Substitutions in a nanobody against phosphocarrier protein HPr

The target was the phosphocarrier protein HPr from Ktedonobacteria.

Target sequence: MATSQEVIIQHEVGLHARPAALFAKRAAQYASAISIENMTKGSQPVNAKSMLRLLSASIQMNDQLRITAEGDDEQAAVKALCELIKQNFQETE

Starting nanobody, numbered sequentially rather than by an antibody scheme: QGQLVESGGGLVQPGGSLRLSCADAGSISSAYLMGWYRQAPGKERELVARISSGGGTYYADFVKGRFTISRDNAKSTLYLQMNSLKPEDTAMYYCAKRVPVSIYDSEDYWGQGTRVTVSA

A model of the two together, with the target as the first chain:
Amino acid sequence: MATSQEVIIQHEVGLHARPAALFAKRAAQYASAISIENMTKGSQPVNAKSMLRLLSASIQMNDQLRITAEGDDEQAAVKALCELIKQNFQETE
Amino acid sequence: QGQLVESGGGLVQPGGSLRLSCADAGSISSAYLMGWYRQAPGKERELVARISSGGGTYYADFVKGRFTISRDNAKSTLYLQMNSLKPEDTAMYYCAKRVPVSIYDSEDYWGQGTRVTVSA
């Protein structure tokens, strides 16, 4: 089974450049498979751990996104990634 | 799931209107993209309009302004309101949905089509 959550991205460049890299890096910390769908533009869900795939989803400011994770840590993965978006990609390493 | 049934096609005079419906025995809310396509005799199937799971719409240049795509998730139905119809709109109209079948894979499901004929 899988866990999903919807979130609106408010970063001025959307999920491109540094936000895309941060998102992919965070997603890679989880064992679950993770996809992201651009609900505003209707993109096919793409592998959230791949920066190239994230860029292909054309995610822009104010797009509605659905993040889905499937695996043992799926709930933690979805929660963390949605929070990264809600916090506008403020990250502490 | 995945059976889409179109209705609402028919014969109409130029300038007339039709409303196409596409009923889905499954849930259209699970589709991340739904749309209407058409195929006229001797031509390839072409996109008419699409609507995303979040409600974003896209219209082909030839139909923008005359047609409106919408959906009603409670009724599991996709609509195409077609106004100011022209003979060039004569075609078989198909409903389609794109549905995730796994976390990274999707499949397309198509209806059988409904015929629209616009003639004087």

Nothing here was measured; every structure and every effect on binding is a prediction.

Trial 1. With Y32Q in CDR1 and G54L in CDR2, computed binding went down. The binder's Y32 had rested against target E37, S43, Q44 and P45, and its G54 had shared a backbone hydrogen bond with target M39. In a shifted pose, the glutamine's backbone bonded to target R66 and the leucine touched target S4. Contacts formed elsewhere, but binder S52 and S53 lost their hydrogen bonds. The starting nanobody remained the working design.

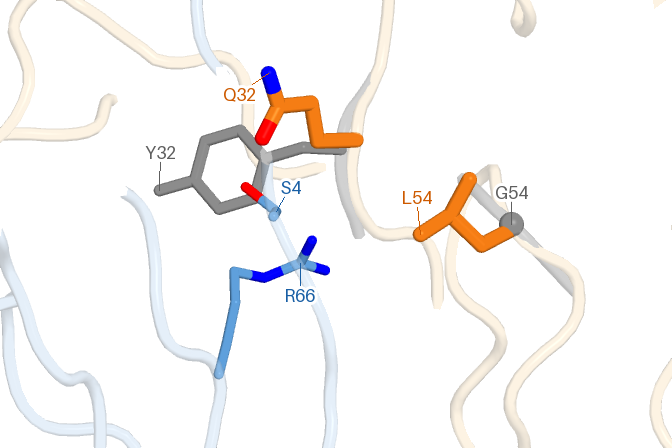
Y32Q and G54L near target S4 and R66, with the old binder laid onto the new pose (old side chains gray, new ones orange, target residues blue). Only one of the repeated predictions is pictured each time, with dashes for its possible hydrogen bonds; the text counts only contacts that most of the models share.

Trial 2. G54Y in CDR2, paired with S106M in CDR3, sent computed binding far down. The glycine had bonded to the backbone of target M39, while the serine had only grazed target Q44. The variant could not be placed reliably on the target, so crowding by the larger side chains is only a possible explanation.

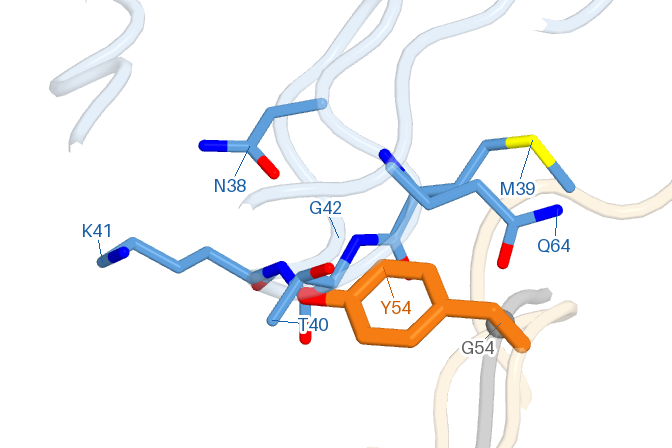
G54Y laid onto the earlier pose, near target N38 to G42 and Q64.

Trial 3. After the CDR3 substitutions Y104T and S106T, computed binding went down sharply, leaving no dependable pose. The tyrosine had covered target A33, I34, S35, V46 and N47, with hydrogen bonds to N47 and the I34 backbone. Threonine is too short to span that surface, which makes it the likelier cause, although neither substitution was tested alone.

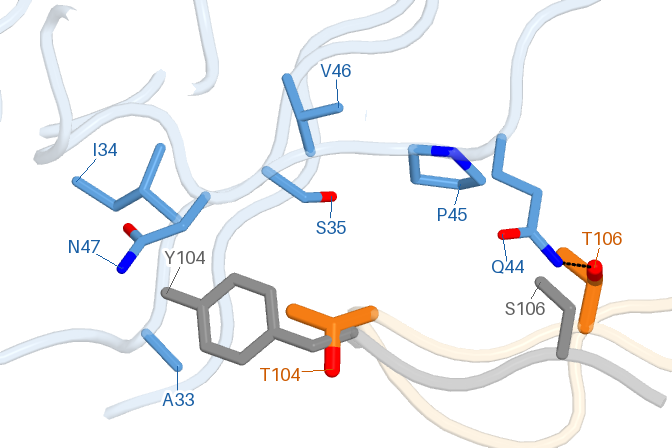
Y104T and S106T beside target A33 to S35 and Q44 to N47.

Trial 4. Y32H and I103R together took computed binding a long way down. The tyrosine had lain against target E37 and S43 to P45, and the CDR3 isoleucine against target A33, I34, S35, T68 and A69. A long, charged arginine may fit that uncharged patch poorly, but the new pose was too uncertain to show it.

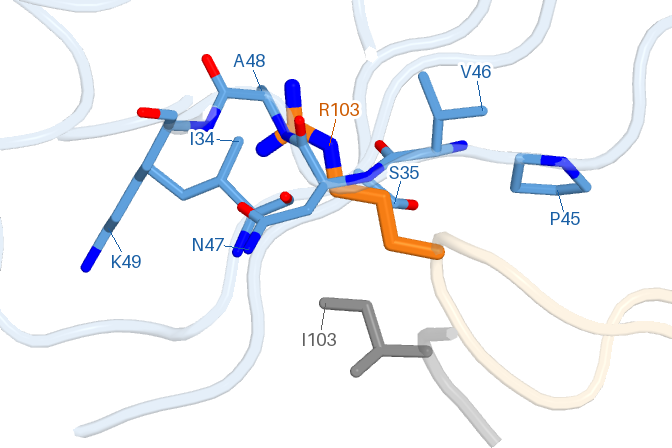
I103R laid onto the earlier pose, near target I34, S35 and P45 to K49.

Trial 5. P100L and S106A, both in CDR3, left computed binding about level. The proline had made no steady contact, and the leucine only brushed target P45 and T68. The alanine touched target P45 and bonded through its backbone to target Q44. As the pose shifted, binder Y32 traded target S43 to P45 for contact with R66 and a hydrogen bond to E37. Gains and losses may have cancelled, and neither substitution was kept.

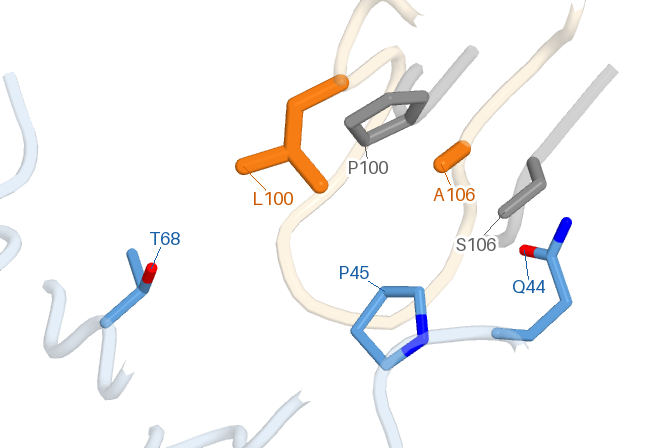
S106A and P100L with target Q44, P45 and T68.

Trial 6. On its own, Y104P drove computed binding steeply down, and no trustworthy pose emerged. Proline removed the aromatic ring that had covered target A33 to S35, V46 and N47. It also restricts the backbone and lacks an amide hydrogen, so lost packing, lost hydrogen bonds or a distorted loop could each have contributed.

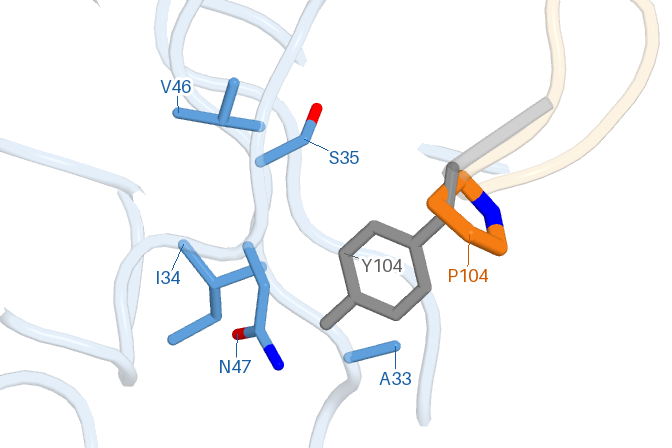
Y104P laid onto the earlier pose, by target A33 to S35, V46 and N47.

Trial 7. When I103V and Y104F were combined, computed binding went up. The valine kept target A33, I34, S35 and T68, reached E70 in place of A69, and added a backbone hydrogen bond to S35. The phenylalanine stayed on target A33, S35 and N47 without the tyrosine's hydrogen bonds. The pose also moved, with binder Y32 leaving target S43 to P45 to bond with E37 and touch M39 and R66. Slightly smaller hydrophobic side chains may have let CDR3 settle better against the target strand. Both substitutions entered the working design.

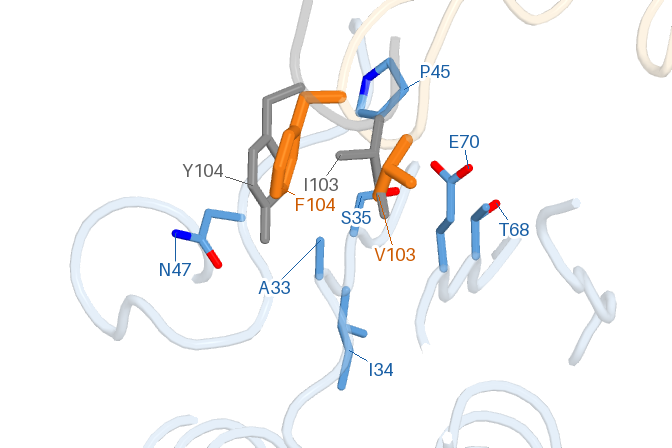
Y104F and I103V among target A33 to S35, P45, N47, T68 and E70.

Trial 8. The single CDR1 substitution L33Y brought computed binding far down. The leucine had made a hydrophobic contact with target M39. The tyrosine variant had no reliable placement, and one inference is that a bulky, rigid ring did not fit the space beside that methionine.

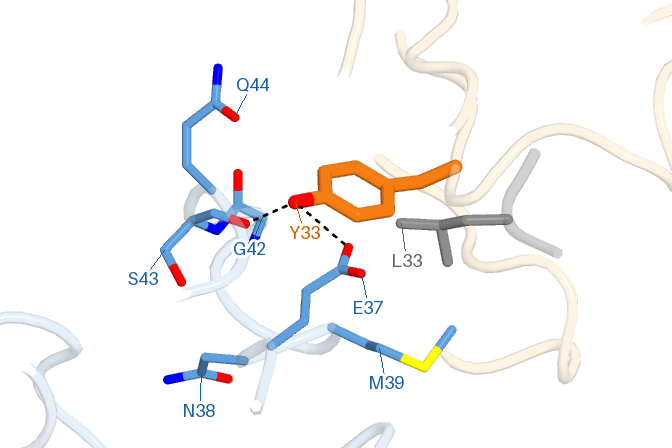
L33Y near target E37 to M39 and G42 to Q44.

Trial 9. With L33T and R98F, computed binding went down heavily and the pose was left unresolved. The CDR3 arginine had formed a salt bridge with target E37 and hydrogen bonds to the backbone of target G42 and S43, none of which a phenylalanine side chain can make. Threonine also offered less hydrophobic surface to target M39. Either loss could have mattered.

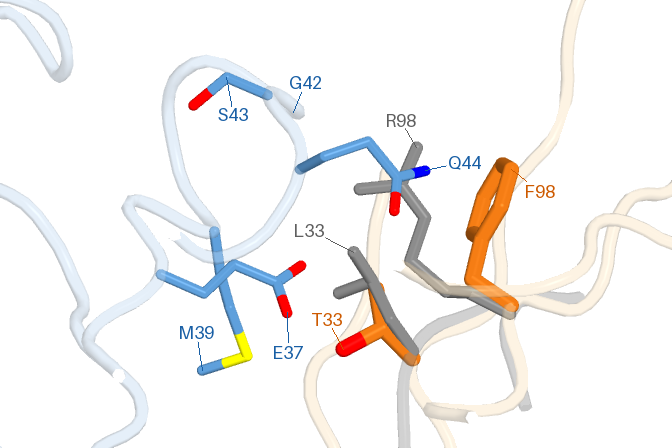
R98F and L33T laid onto the earlier pose, near target E37, M39 and G42 to Q44.

Trial 10. G56M in CDR2 moved computed binding up. The glycine had scarcely reached target Q64, whereas the methionine lay across target E6, V7, I8 and Q64. Binder T57 gained a backbone hydrogen bond to target Q64, although binder Y32 lost touch with target M39. A flexible, hydrophobic side chain probably helped by covering unused strand surface. The working design took on G56M.

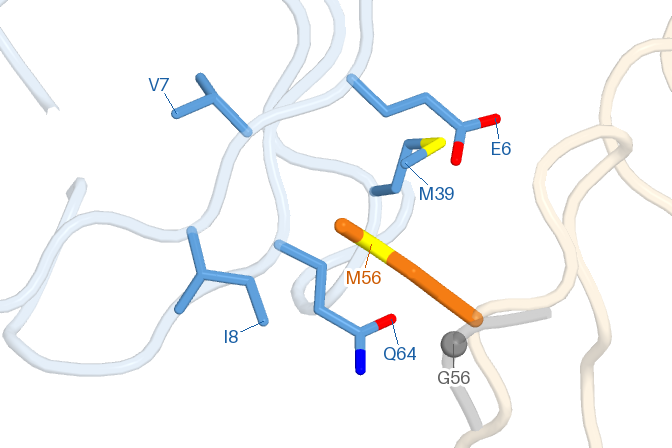
G56M with target E6, V7, I8, M39 and Q64.

Trial 11. Y32H with S106H made little difference to computed binding. Like the tyrosine, binder H32 hydrogen-bonded to target E37 and lay against E37 and R66, suggesting that another polar ring could fill this role. Binder H106 touched target P45 in place of the serine's backbone bond to target Q44, and binder F104 picked up target V46. The pair was not carried forward.

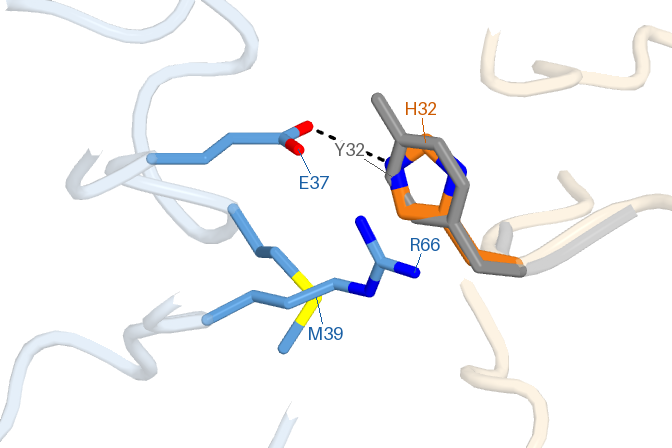
Y32H beside target E37, M39 and R66.

Trial 12. V103F and F104Y pushed computed binding far down, with no credible pose to inspect. The valine had fitted against target A33 to S35 and E70, its backbone bonded to S35, and the phenylalanine had shared that strand and reached target N47. Two adjacent rings may have been too bulky here, though their separate effects were unknown.

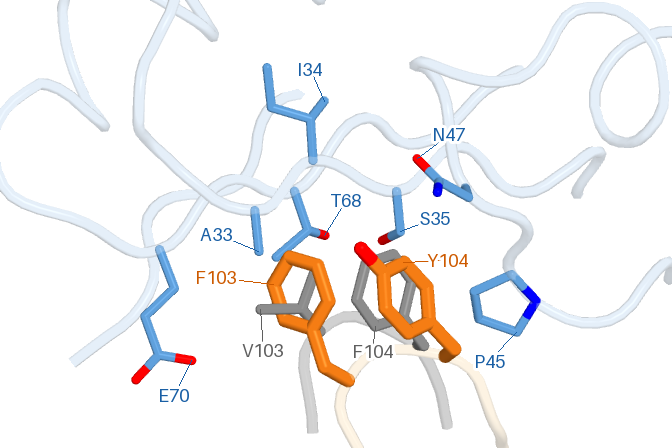
V103F and F104Y near target A33 to S35, P45, N47, T68 and E70.

Trial 13. Under T57S in CDR2, computed binding held about steady. Both residues bonded to target Q64 through their backbone, which probably explains why losing a methyl group mattered little. The working design retained threonine.

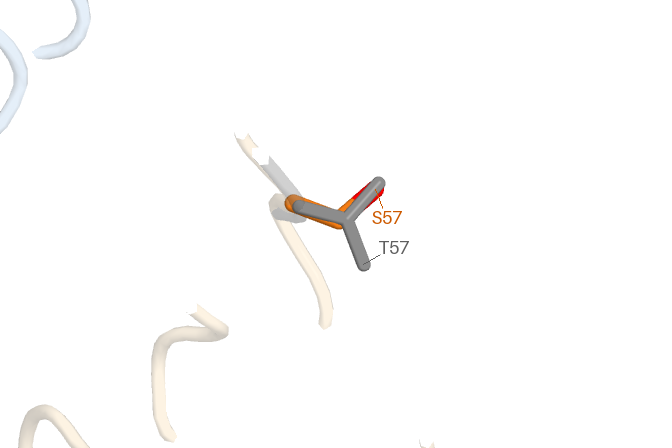
T57S, with no target residue close enough to be drawn.

Trial 14. S52R and F104R were introduced together, and computed binding went down by a wide margin. The CDR2 serine had bonded to target E6 and touched target M39, while the phenylalanine had covered target A33 to S35 and N47. Arginine could have been too large for the first site or too polar for the second, but the complex was too uncertain to tell.

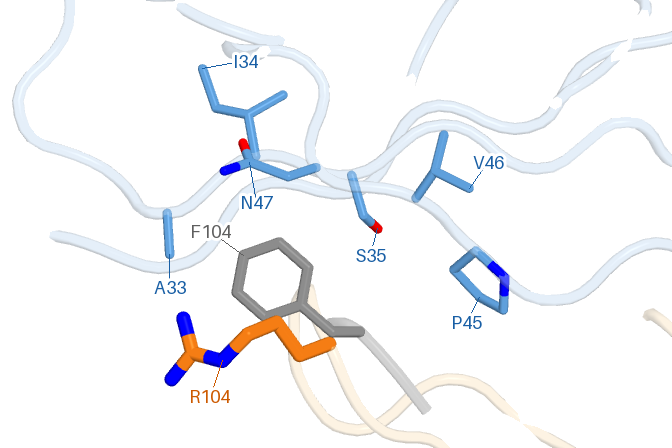
F104R by target A33 to S35 and P45 to N47.

Trial 15. Y32Q, this time alone, sent computed binding sharply down. The glutamine still touched target R66 and made a backbone hydrogen bond to it, but the tyrosine's packing and hydrogen bond with target E37 were gone. Since histidine had preserved both in trial 11, this position seemed to favor a ring able to bond to that glutamate, and polarity alone appeared insufficient.

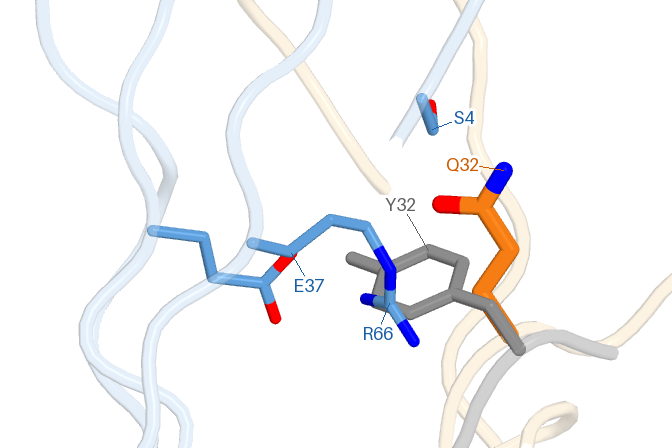
Y32Q with target S4, E37 and R66.

Trial 16. Following S52G and F104Y, computed binding went far down. The glycine lost the serine's hydrogen bond to target E6 and only skimmed target E6 and M39. Nearby, binder G54 lost its bond to target E6, and binder M56 its contact with target V7. The tyrosine kept target A33, S35 and N47 but not I34, and gained no hydrogen bond. A loosened CDR2 is a plausible cause, though F104Y may have contributed.

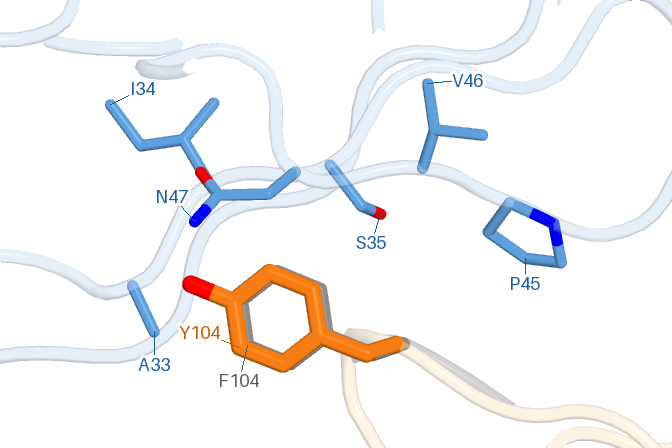
F104Y beside target A33 to S35 and P45 to N47.

Trial 17. The CDR2 pair S52N and M56F took computed binding steeply down. The asparagine still bonded to target E6 and touched target M39. The phenylalanine reached target I8 and Q64 but missed E6 and V7, and binder G54 again lost its backbone bond to target E6. Either larger residue may have disturbed the loop's fit along the strand.

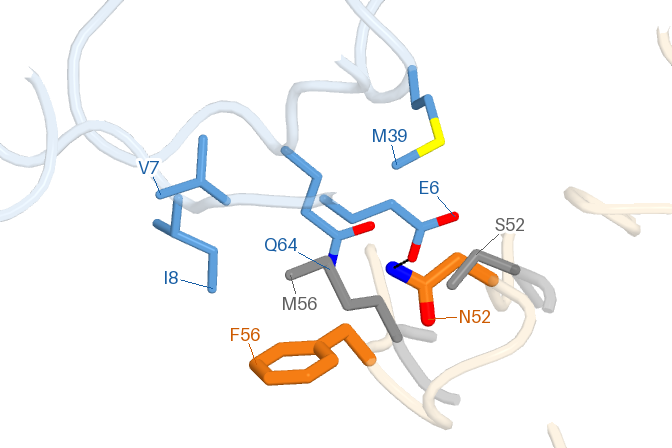
M56F and S52N near target E6 to I8, M39 and Q64.

Trial 18. With M56G and V103P, computed binding went down a great deal. The return to glycine gave up the methionine's packing, and binder T57 lost its bond to target Q64, although binder S52 gained one. The proline touched only target A2 and E70, abandoning A33 to S35 and the backbone bond to S35. Both loops thus lost contact with target strands, and both probably contributed.

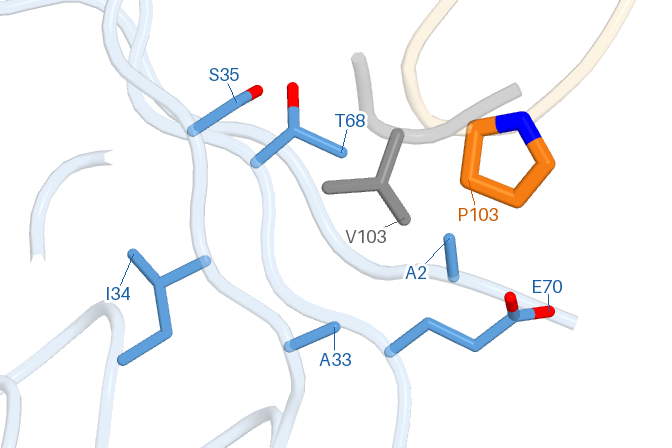
V103P with target A2, A33 to S35, T68 and E70.

Trial 19. P100R and D105K in CDR3 brought computed binding up. The proline had lacked a steady contact, and the arginine only grazed target A2, T68 and E70. The lysine brushed target Q44 and P45, as the aspartate had. These contacts did not explain the gain, although a more positive loop might suit a site containing target E37 and E70. Both substitutions joined the working design.

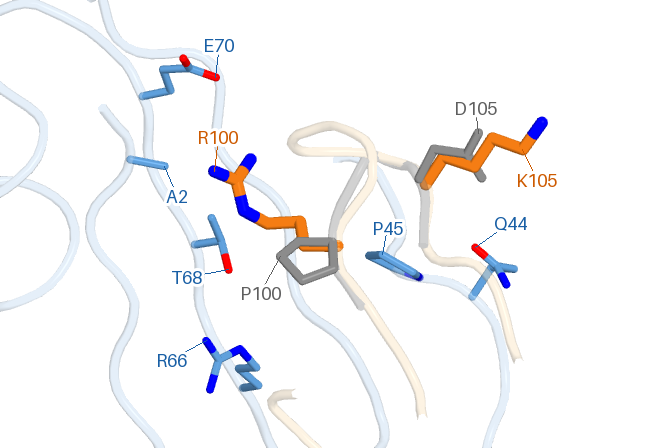
D105K and P100R near target A2, Q44, P45, R66, T68 and E70.

The best design overall carried G56M, P100R, I103V, Y104F and D105K, and its computed binding had gone far up from the start, with a confidently predicted interface.

Final sequence: QGQLVESGGGLVQPGGSLRLSCADAGSISSAYLMGWYRQAPGKERELVARISSGGMTYYADFVKGRFTISRDNAKSTLYLQMNSLKPEDTAMYYCAKRVRVSVFKSEDYWGQGTRVTVSA

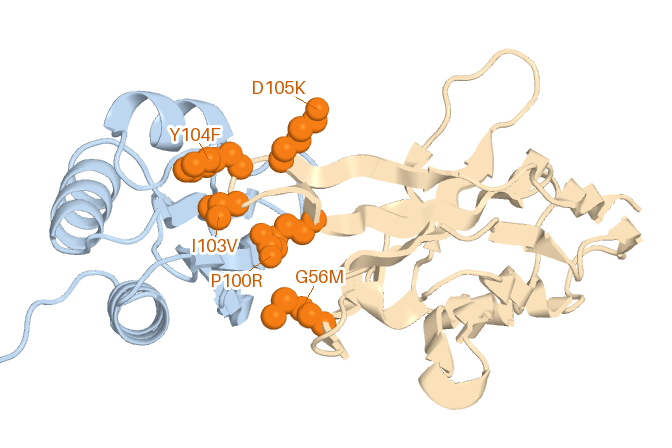
The whole final complex, with the target pale blue, the binder pale orange and the side chains that differ from the start as orange spheres.

Against this target, the predictions favored a compact hydrophobic residue at binder position 103 and an aromatic ring at 104, best as valine and phenylalanine, together covering target A33 to S35, N47 and E70. Around target E37 they favored a hydrogen-bonding ring at binder position 32 and a salt-bridging arginine at 98, with leucine at 33 against target M39. In CDR2 they favored a small hydrogen-bonding serine at 52 and glycine at 54, both bonded to target E6, and a flexible methionine at 56 against target I8 and Q64. Positive residues at binder positions 100 and 105 helped as a pair, while 57 and 106, which bonded through their backbones, tolerated some change.

The substitutions to avoid, on the clearest predicted evidence, were Y32Q, L33Y and proline at 104. Designs with bulky residues at 54, replacements for S52 or R98, arginine, phenylalanine or proline at 103, or threonine or arginine at 104 also fared poorly in the predictions, though each of those changes came with a second substitution.